Editing a minibinder against ribonuclease P protein

How can a small protein cover a patch of leucines and isoleucines that lies among positively charged side chains? Nonpolar groups favor burial, while charges need water or a polar partner. This site on the ribonuclease P protein component from Aquificota poses that problem to a 67-residue minibinder.

The target sequence is: METLKSPYIRSLLKEGRLIKTDYMIALFRKNNLGRPRFAFIISRKFSKKAVDRNRTKRIIKEALRLYGETLKNMGYDIALIPKKNILGKKTQDLYRDIKLIEKKLEEDAEKIAD

The starting binder is: SKLEELAEKYGFDIDEMKAFLASPEGSDFDPDGIDSPEVFAKYFLIYKVMYGDYSEETEKQFEKLLQ

Computed backbone of the complex, before any changes:
């Protein structure tokens, strides 16, 4: 679990861009790996309960697995920051969030290629 | 000041920004050590999201940042 204070996240904030979705914020930047690297920022401020934080990470990872087929082939570093309104949601509730992230990264990749 | 410029540009409440910097959550955040005002703005808005203070005003502030 990454934190907002880590040098890695500070680098993403400096170099990368933001995506706002219904249940999470995504930070992203192009990498040179040909594959994604995901980080999850889920702090005690989000929830004091470890079960909530762990469940939130689990449903996001599952949504990425089920719905993020294009993301798996994109060379981007991506940090995911859940909004509090994700609490009580299920994996399938994140479908639109994942598809919006895919769309925005595809748009970003087209600008870089041009 | 940098804080005043950000407050005007993004519609932030400058007292809320100062309260964040004085809080335990903002104490490791050094405005003079931030690479750019835009990095601070991203950090501040993400912090507000994490606290569950996601209001219509916060939404507008994100829209300005993402333009």
């Amino acid at each position: 679990m990454e934190t907002l204070k880590s040098p890695y996240i500070r680098s993403l904030l400096k170099e990368g861009r933001l995506i706002k979705t219904d249940y999470m914020i995504a930070l992203f930047r192009k990498n040179n790996l040909g594959r994604p690297r995901f980080a999850f920022i889920i702090s005690r401020k989000f929830s004091k309960k470890a079960v909530d934080r762990n469940r939130t990470k689990r449903i996001i990872k599952e949504a990425l697995r089920l719905y993020g087929e294009t993301l798996k082939n994109m060379g981007y570093d991506i940090a995911l920051i859940p909004k509090k309104n994700i609490l009580g949601k299920k994996t399938q509730d994140l479908y639109r969030d994942i598809k919006l992230i895919e769309k925005k990264l595809e748009e970003d990749a087209e600008k870089i290629a041009d | 000041s940098k804080l005043e410029e950000l407050a005007e540009k993004y519609g932030f409440d400058i007292d809320e920004m100062k309260a964040f910097l004085a809080s335990p959550e903002g104490s490791d955040f050094d405005p003079d050590g931030i690479d750019s005002p835009e990095v601070f703005a991203k950090y501040f808005l993400i912090y507000k999201v994490m606290y569950g203070d996601y209001s219509e005003e916060t939404e507008k502030q994100f829209e300005k940042l993402l333009q």

Nothing here is measured in a lab: every structure is predicted, and every outcome is computed from the predicted interface. Each design edits the incumbent, the best binder so far, and is ranked against it. Edits always name binder residues.

What do Y43M and E57K do? Y43, in helix 3, lies against target L4 and L13 and hydrogen-bonds to the L4 backbone, while E57 in helix 4 has no lasting contact. The design ranks better and becomes the incumbent. M43 keeps both leucine contacts without the hydrogen bond, and binder Y54 gains bonds to the backbone of target K84 and N85. A flexible nonpolar chain may suffice at 43, though neither edit is tested alone.

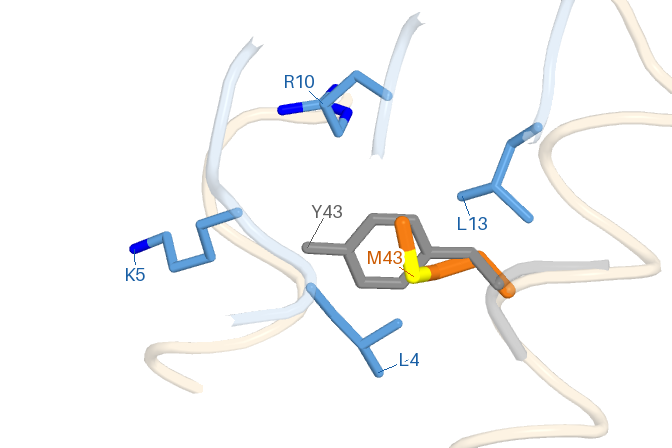
Y43M beside target L4, K5, R10 and L13, with the old side chain gray, the new one orange and target residues blue. Here and below, any dashes link polar atoms that lie close in one sampled model; a bond that most other predictions lack is treated as absent in the text.

How do F29Y, Y47A and E59Q fare? Loop residue F29 rests on target R10, Y47 has no steady partner, and E59 in helix 4 forms a salt bridge with target K20. They rank worse. Q59 still hydrogen-bonds to K20, but Y29 only grazes R10, and binder D28 loses its bridge to that arginine. Weaker charge pairing is a likely cause.

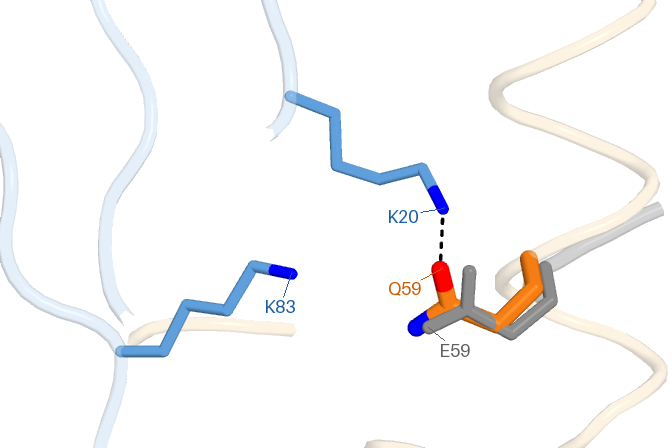
E59Q with target K20 and K83.

What about S27N, D28I and I46K? In the loop, S27 brushes target K5 and D28 pairs with target R10, while I46 in helix 3 meets target L4, L18 and I81. The result ranks worse. The binder shifts, K46 bonds to the backbone of target L13 and G16, and I28 touches R10 without a charge to offer. Losing the acid and putting a charge among nonpolar groups may both cost.

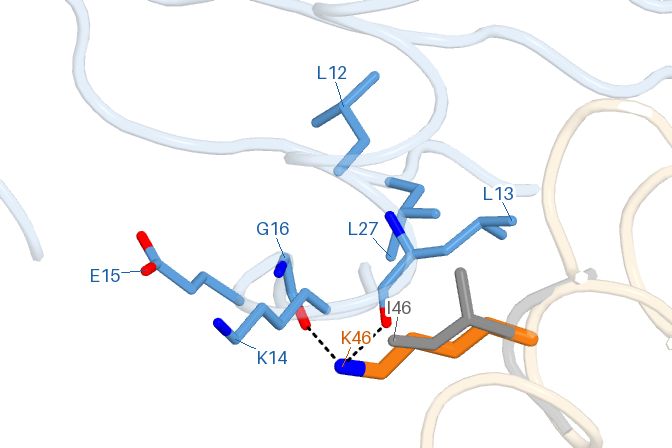
I46K with target L12, L13, K14, E15, G16 and L27, the old binder laid onto the new pose.

What follows from M50F, Y51M and Y54F? M50 contacts target L4 and I81, Y51 leans on target K45, and Y54 lies along target K83 to N85, bonding to the backbone. This design ranks far worse, and its placement is too uncertain to read contacts from. A rigid ring may fit poorly at 50, or the hydroxyl at 54 may be missed.

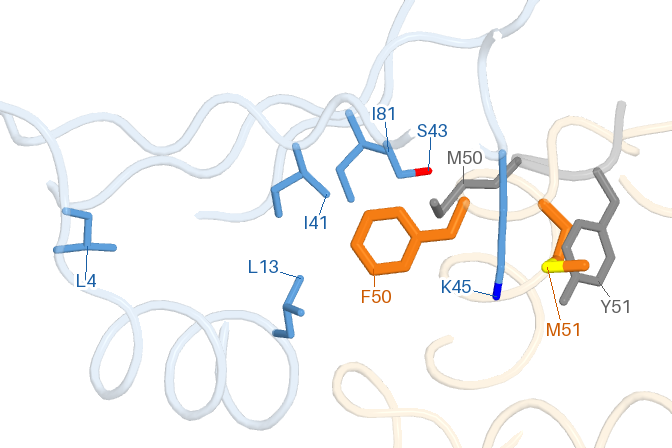
M50F and Y51M with target L4, L13, I41, S43, K45 and I81.

Where do F44L, Y51N and E59D lead? F44 in helix 3 makes no steady contact, Y51 meets target K45, and E59 pairs with target K20. The design ranks far better, and all three edits carry forward. D59 keeps the salt bridge and also nestles against K20, N51 only skims K45, and binder V49 and M50 gain target I81 and I41 respectively. Smaller side chains may let helix 3 settle closer, but the credit belongs to the set.

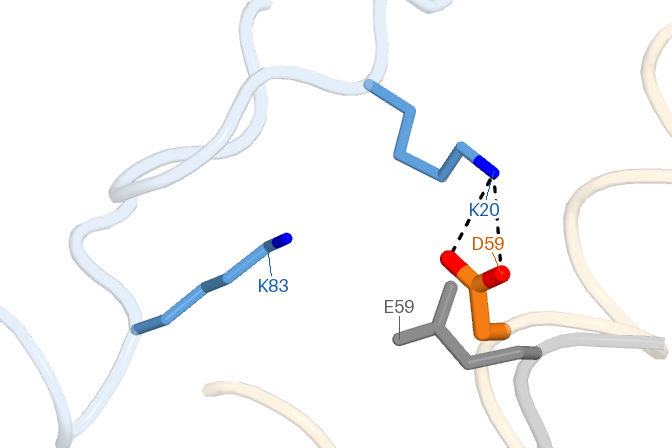
E59D with target K20 and K83.

What happens with D28E and K64R, which both preserve charge? D28 pairs with target R10, and K64 in helix 4 has no regular partner. The pair ranks far worse. E28 retains the bridge, but binder V49 leaves target I81 and binder M50 loses a backbone bond to target F46. The longer acid may nudge the whole binder out of register.

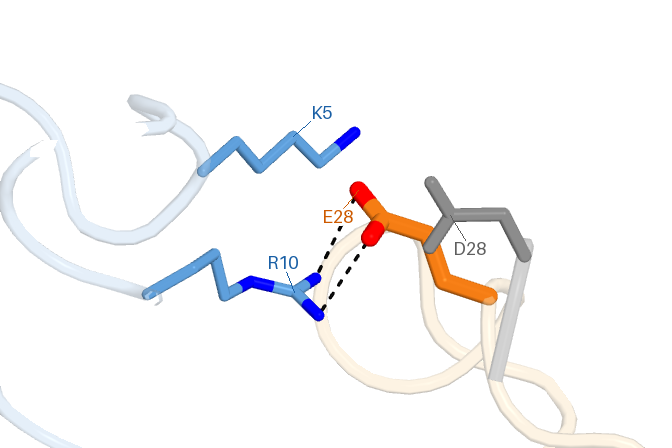
D28E with target K5 and R10.

How about K42Y, N51I and L65D? K42 in helix 3 touches target L13 and L18 and bonds to the backbone of L13 and G16; N51 and L65 graze target K45 and L18 respectively. The design ranks far worse, with no reliable docking. Tyrosine probably cannot replace lysine's amine as a donor to backbone carbonyls, though the other edits may contribute.

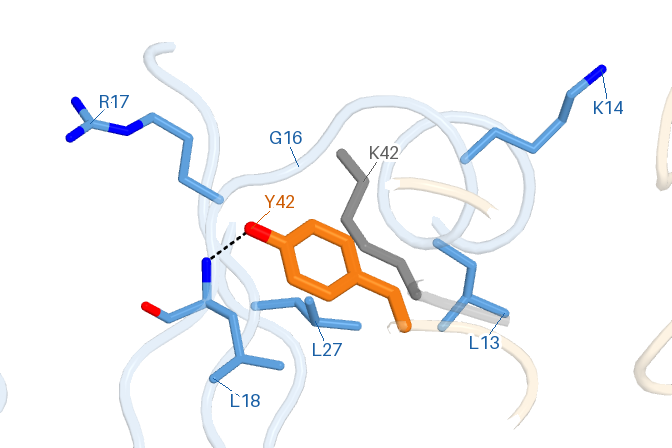
K42Y with target L13, K14, G16, R17, L18 and L27.

What comes of I46V and F62L? I46 sits on target L18 and I81, and F62 in helix 4 on target K20 and I25. The ranking is about the same, so the incumbent stays. V46 now meets target L27, and L62 meets L18 and K20, suggesting that smaller nonpolar groups can find substitute contacts.

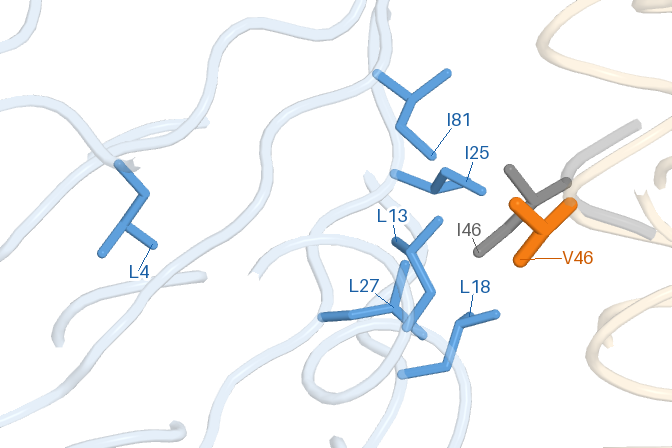
I46V with target L4, L13, L18, I25, L27 and I81.

What is the effect of S36N, V39T and K64R? V39 in helix 3 lightly touches target L13 and K14, while S36 and K64 lack steady contacts. Ranking better, this design takes over as incumbent. T39 grazes K14, the other two still lack partners, and binder M50 gains target I81 as binder I46 loses it. These contacts do not explain the gain. R64's presence here points to D28E as the earlier liability.

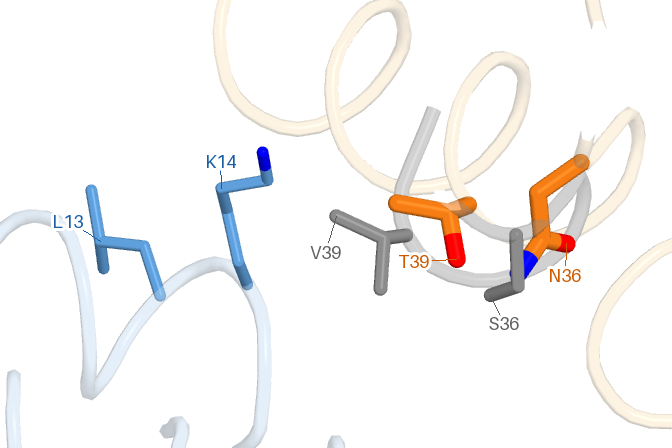
V39T and S36N with target L13 and K14.

How do D28L, M43V and L66I compare? D28 now pairs with target R10 and K14, M43 covers target L13 and K14, and L66 in helix 4 meets target L18. They rank far worse. L28 forms no salt bridge, V43 holds only L13, and I66 scarcely reaches L18. Lost charge pairing and poorer reach are both plausible causes.

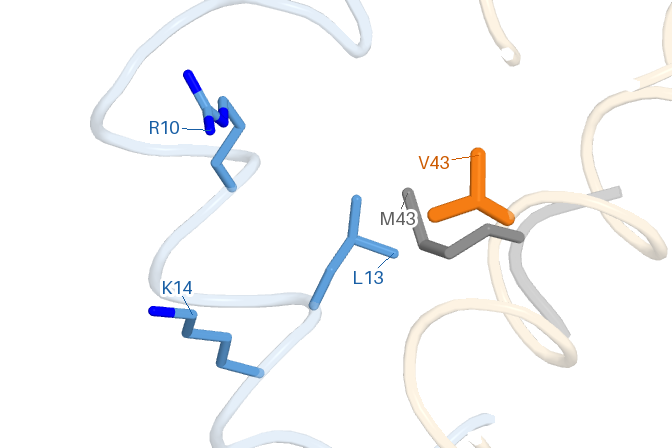
M43V with target R10, L13 and K14.

What do M50K, D59W and F62V bring? M50 lies on target I41 and I81, D59 pairs with target K20, and F62 spans target L18, K20 and I25. The design ranks far worse, and no dependable binding geometry emerges. Placing a charge against isoleucines while removing K20's partner is probably costly.

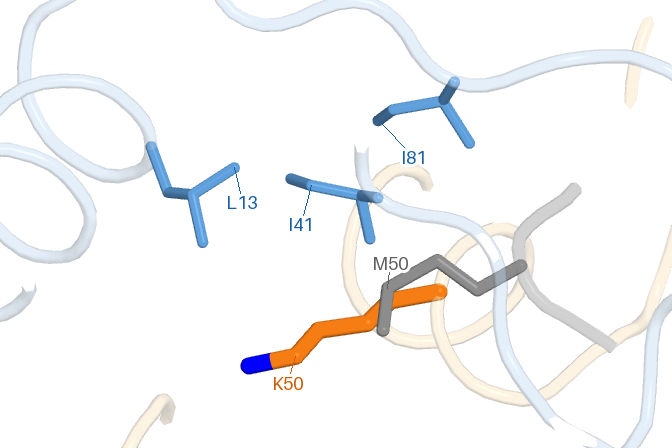
M50K with target L13, I41 and I81.

What about S27Q, I46V and Y54D? S27 has no lasting contact, I46 touches target L13 and L27, and Y54 lies against target K83 and hydrogen-bonds to it. This combination ranks worse. V46 moves to target I81, while Q27 and D54 have no steady partner. Since valine was tolerated at 46 earlier, suspicion falls on losing the tyrosine.

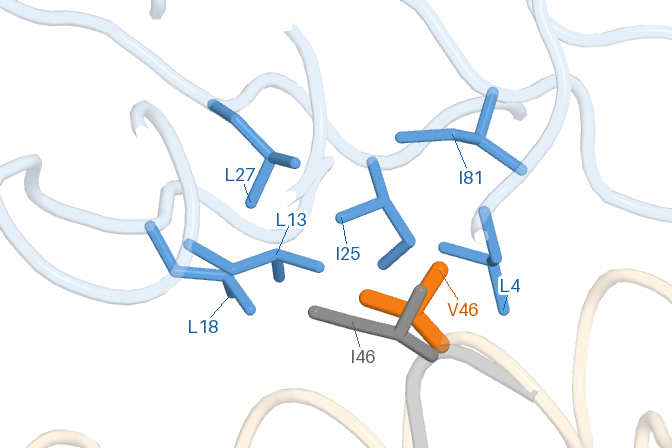
I46V with target L4, L13, L18, I25, L27 and I81.

Where do E25Q, F62A and E63D land? The backbone of loop residue E25 bonds to target R10, F62 covers target L18, K20 and I25, and E63 brushes K20. They rank about level with the incumbent, which stays. Q25 keeps the backbone bond, A62 gives up most of the packing, and D63 forms a salt bridge with K20. The new pairing may offset the lost ring.

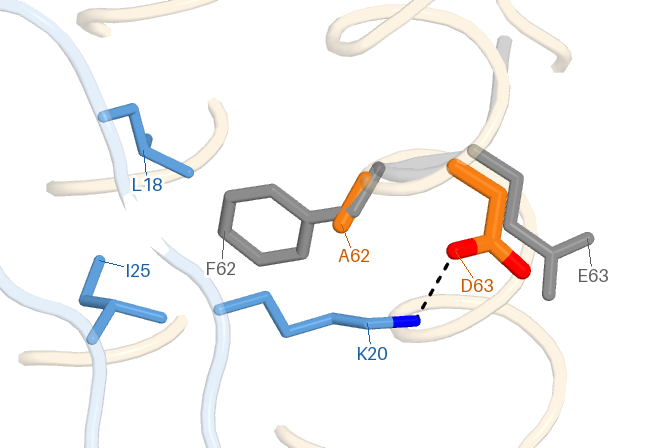
F62A and E63D with target L18, K20 and I25.

How do D28S, I46Y and Y54Q turn out? D28 pairs with target R10 and K14, I46 meets target L13 and L27, and Y54 holds target K83. The design ranks far worse and cannot be placed with confidence. Tyrosine may crowd position 46 just as the contacts on either side weaken.

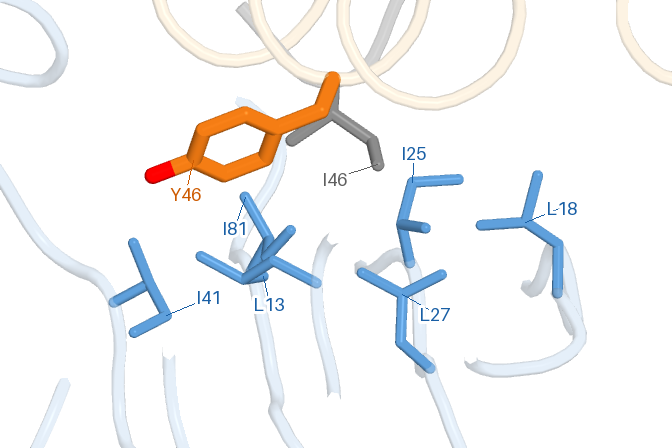
I46Y with target L13, L18, I25, L27, I41 and I81.

What happens with the loop edits G52I and Y54D? G52 skims target K45, F46 and K84, and Y54 rests on target K83. The pair ranks worse. I52 makes fuller contact with those same neighbors, but D54 hardly reaches K83, and binder M50 loses its backbone bond to target F46. Aspartate may be too short here despite its suitable charge, and bulk at 52 may disturb the backbone.

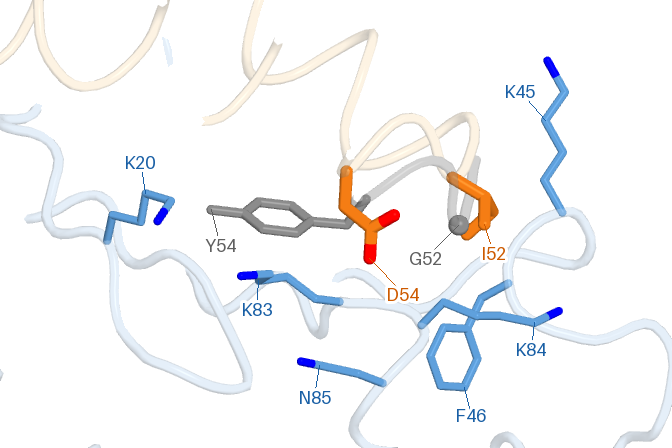
G52I and Y54D with target K20, K45, F46, K83, K84 and N85.

What follows from D28A, D59G and E63Q? D28 bridges to target R10 and K14, D59 bridges to target K20, and E63 grazes that lysine. The result ranks far worse, with no trustworthy arrangement of the complex. Removing these acids probably strips away charge complementarity with the basic surface.

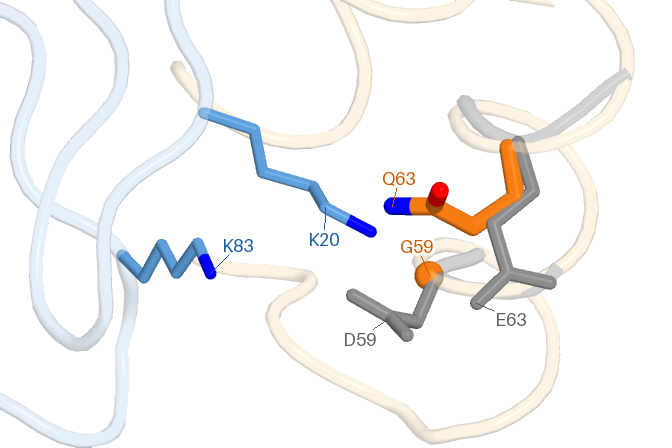
D59G and E63Q with target K20 and K83, the variant laid onto the earlier design's pose.

How do E25D, M50R and F62Y fare? E25 bonds through its backbone to target R10, M50 covers target I41 and I81, and F62 meets target L18, K20 and I25. They rank far worse. Those contacts survive, but R50 lacks methionine's backbone bonds to target S43 and F46, and binder V49 leaves I81. As with lysine, a positive charge at 50 seems ill suited to the isoleucines.

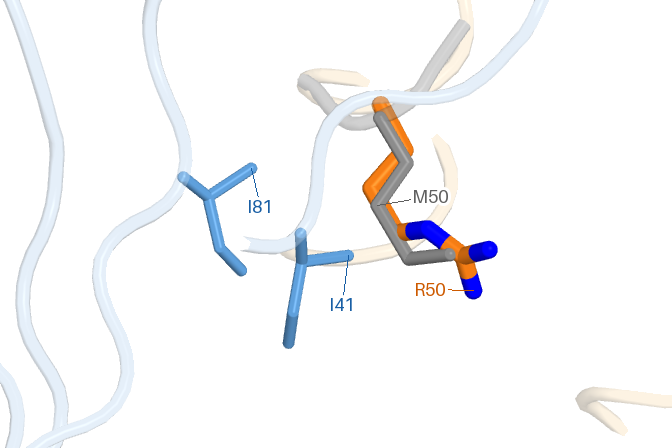
M50R with target I41 and I81.

What comes of G52T, Y54W and E63Y? G52 brushes target K45, F46 and K84, Y54 bonds to target K83, and E63 skims target K20. This design ranks far worse. W54 touches K20 and K83 without the hydrogen bond, and T52 and Y63 find no steady partner. Binder M50 again loses its bond to target F46, hinting that glycine at 52 helps the backbone fit.

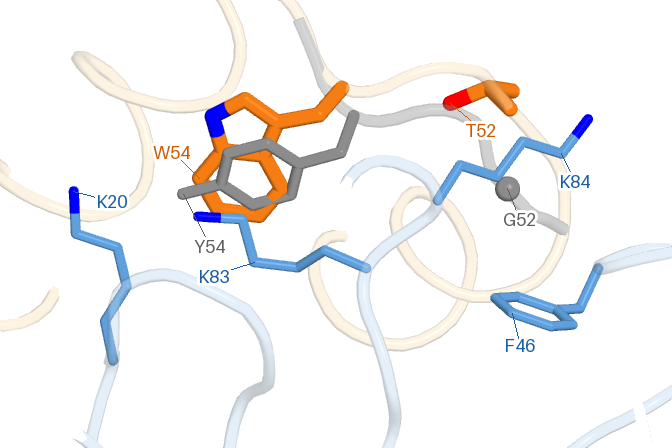
Y54W and G52T with target K20, F46, K83 and K84.

The best design overall carries S36N, V39T, Y43M, F44L, Y51N, E57K, E59D and K64R. It ranks far better than the start, and its interface is predicted with confidence.

Its sequence is: SKLEELAEKYGFDIDEMKAFLASPEGSDFDPDGIDNPETFAKMLLIYKVMNGDYSEKTDKQFERLLQ

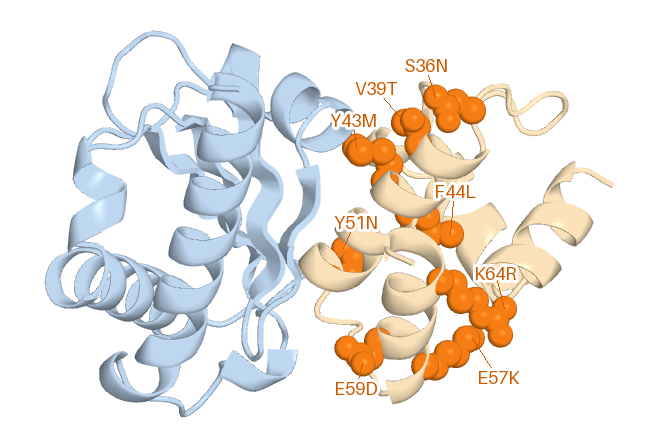
The whole final complex, with the target pale blue, the binder pale orange and side chains that differ from the start as orange spheres.

The predictions favor a nonpolar face on binder helix 3: M43 against target L13 and K14, a modest aliphatic group at 46 near target L27, V49 on target I25 and I81, and M50 on target I41 and I81. Binder K42 adds hydrogen bonds to the target backbone, and the small N51 lies against target K45. In helix 4, L66 covers target L18, while position 62 can shrink in the combinations tried.

Around that face, the predictions favor aspartate at binder 28 for target R10 and K14, aspartate at 59 for target K20, glycine at 52, and tyrosine at 54 for target K83. They disfavor removing those acids, lengthening the one at 28, putting a positive charge or a ring at 46 or 50, and replacing K42, G52 or Y54. Because the edits come in groups, each preference remains an inference about predicted binding.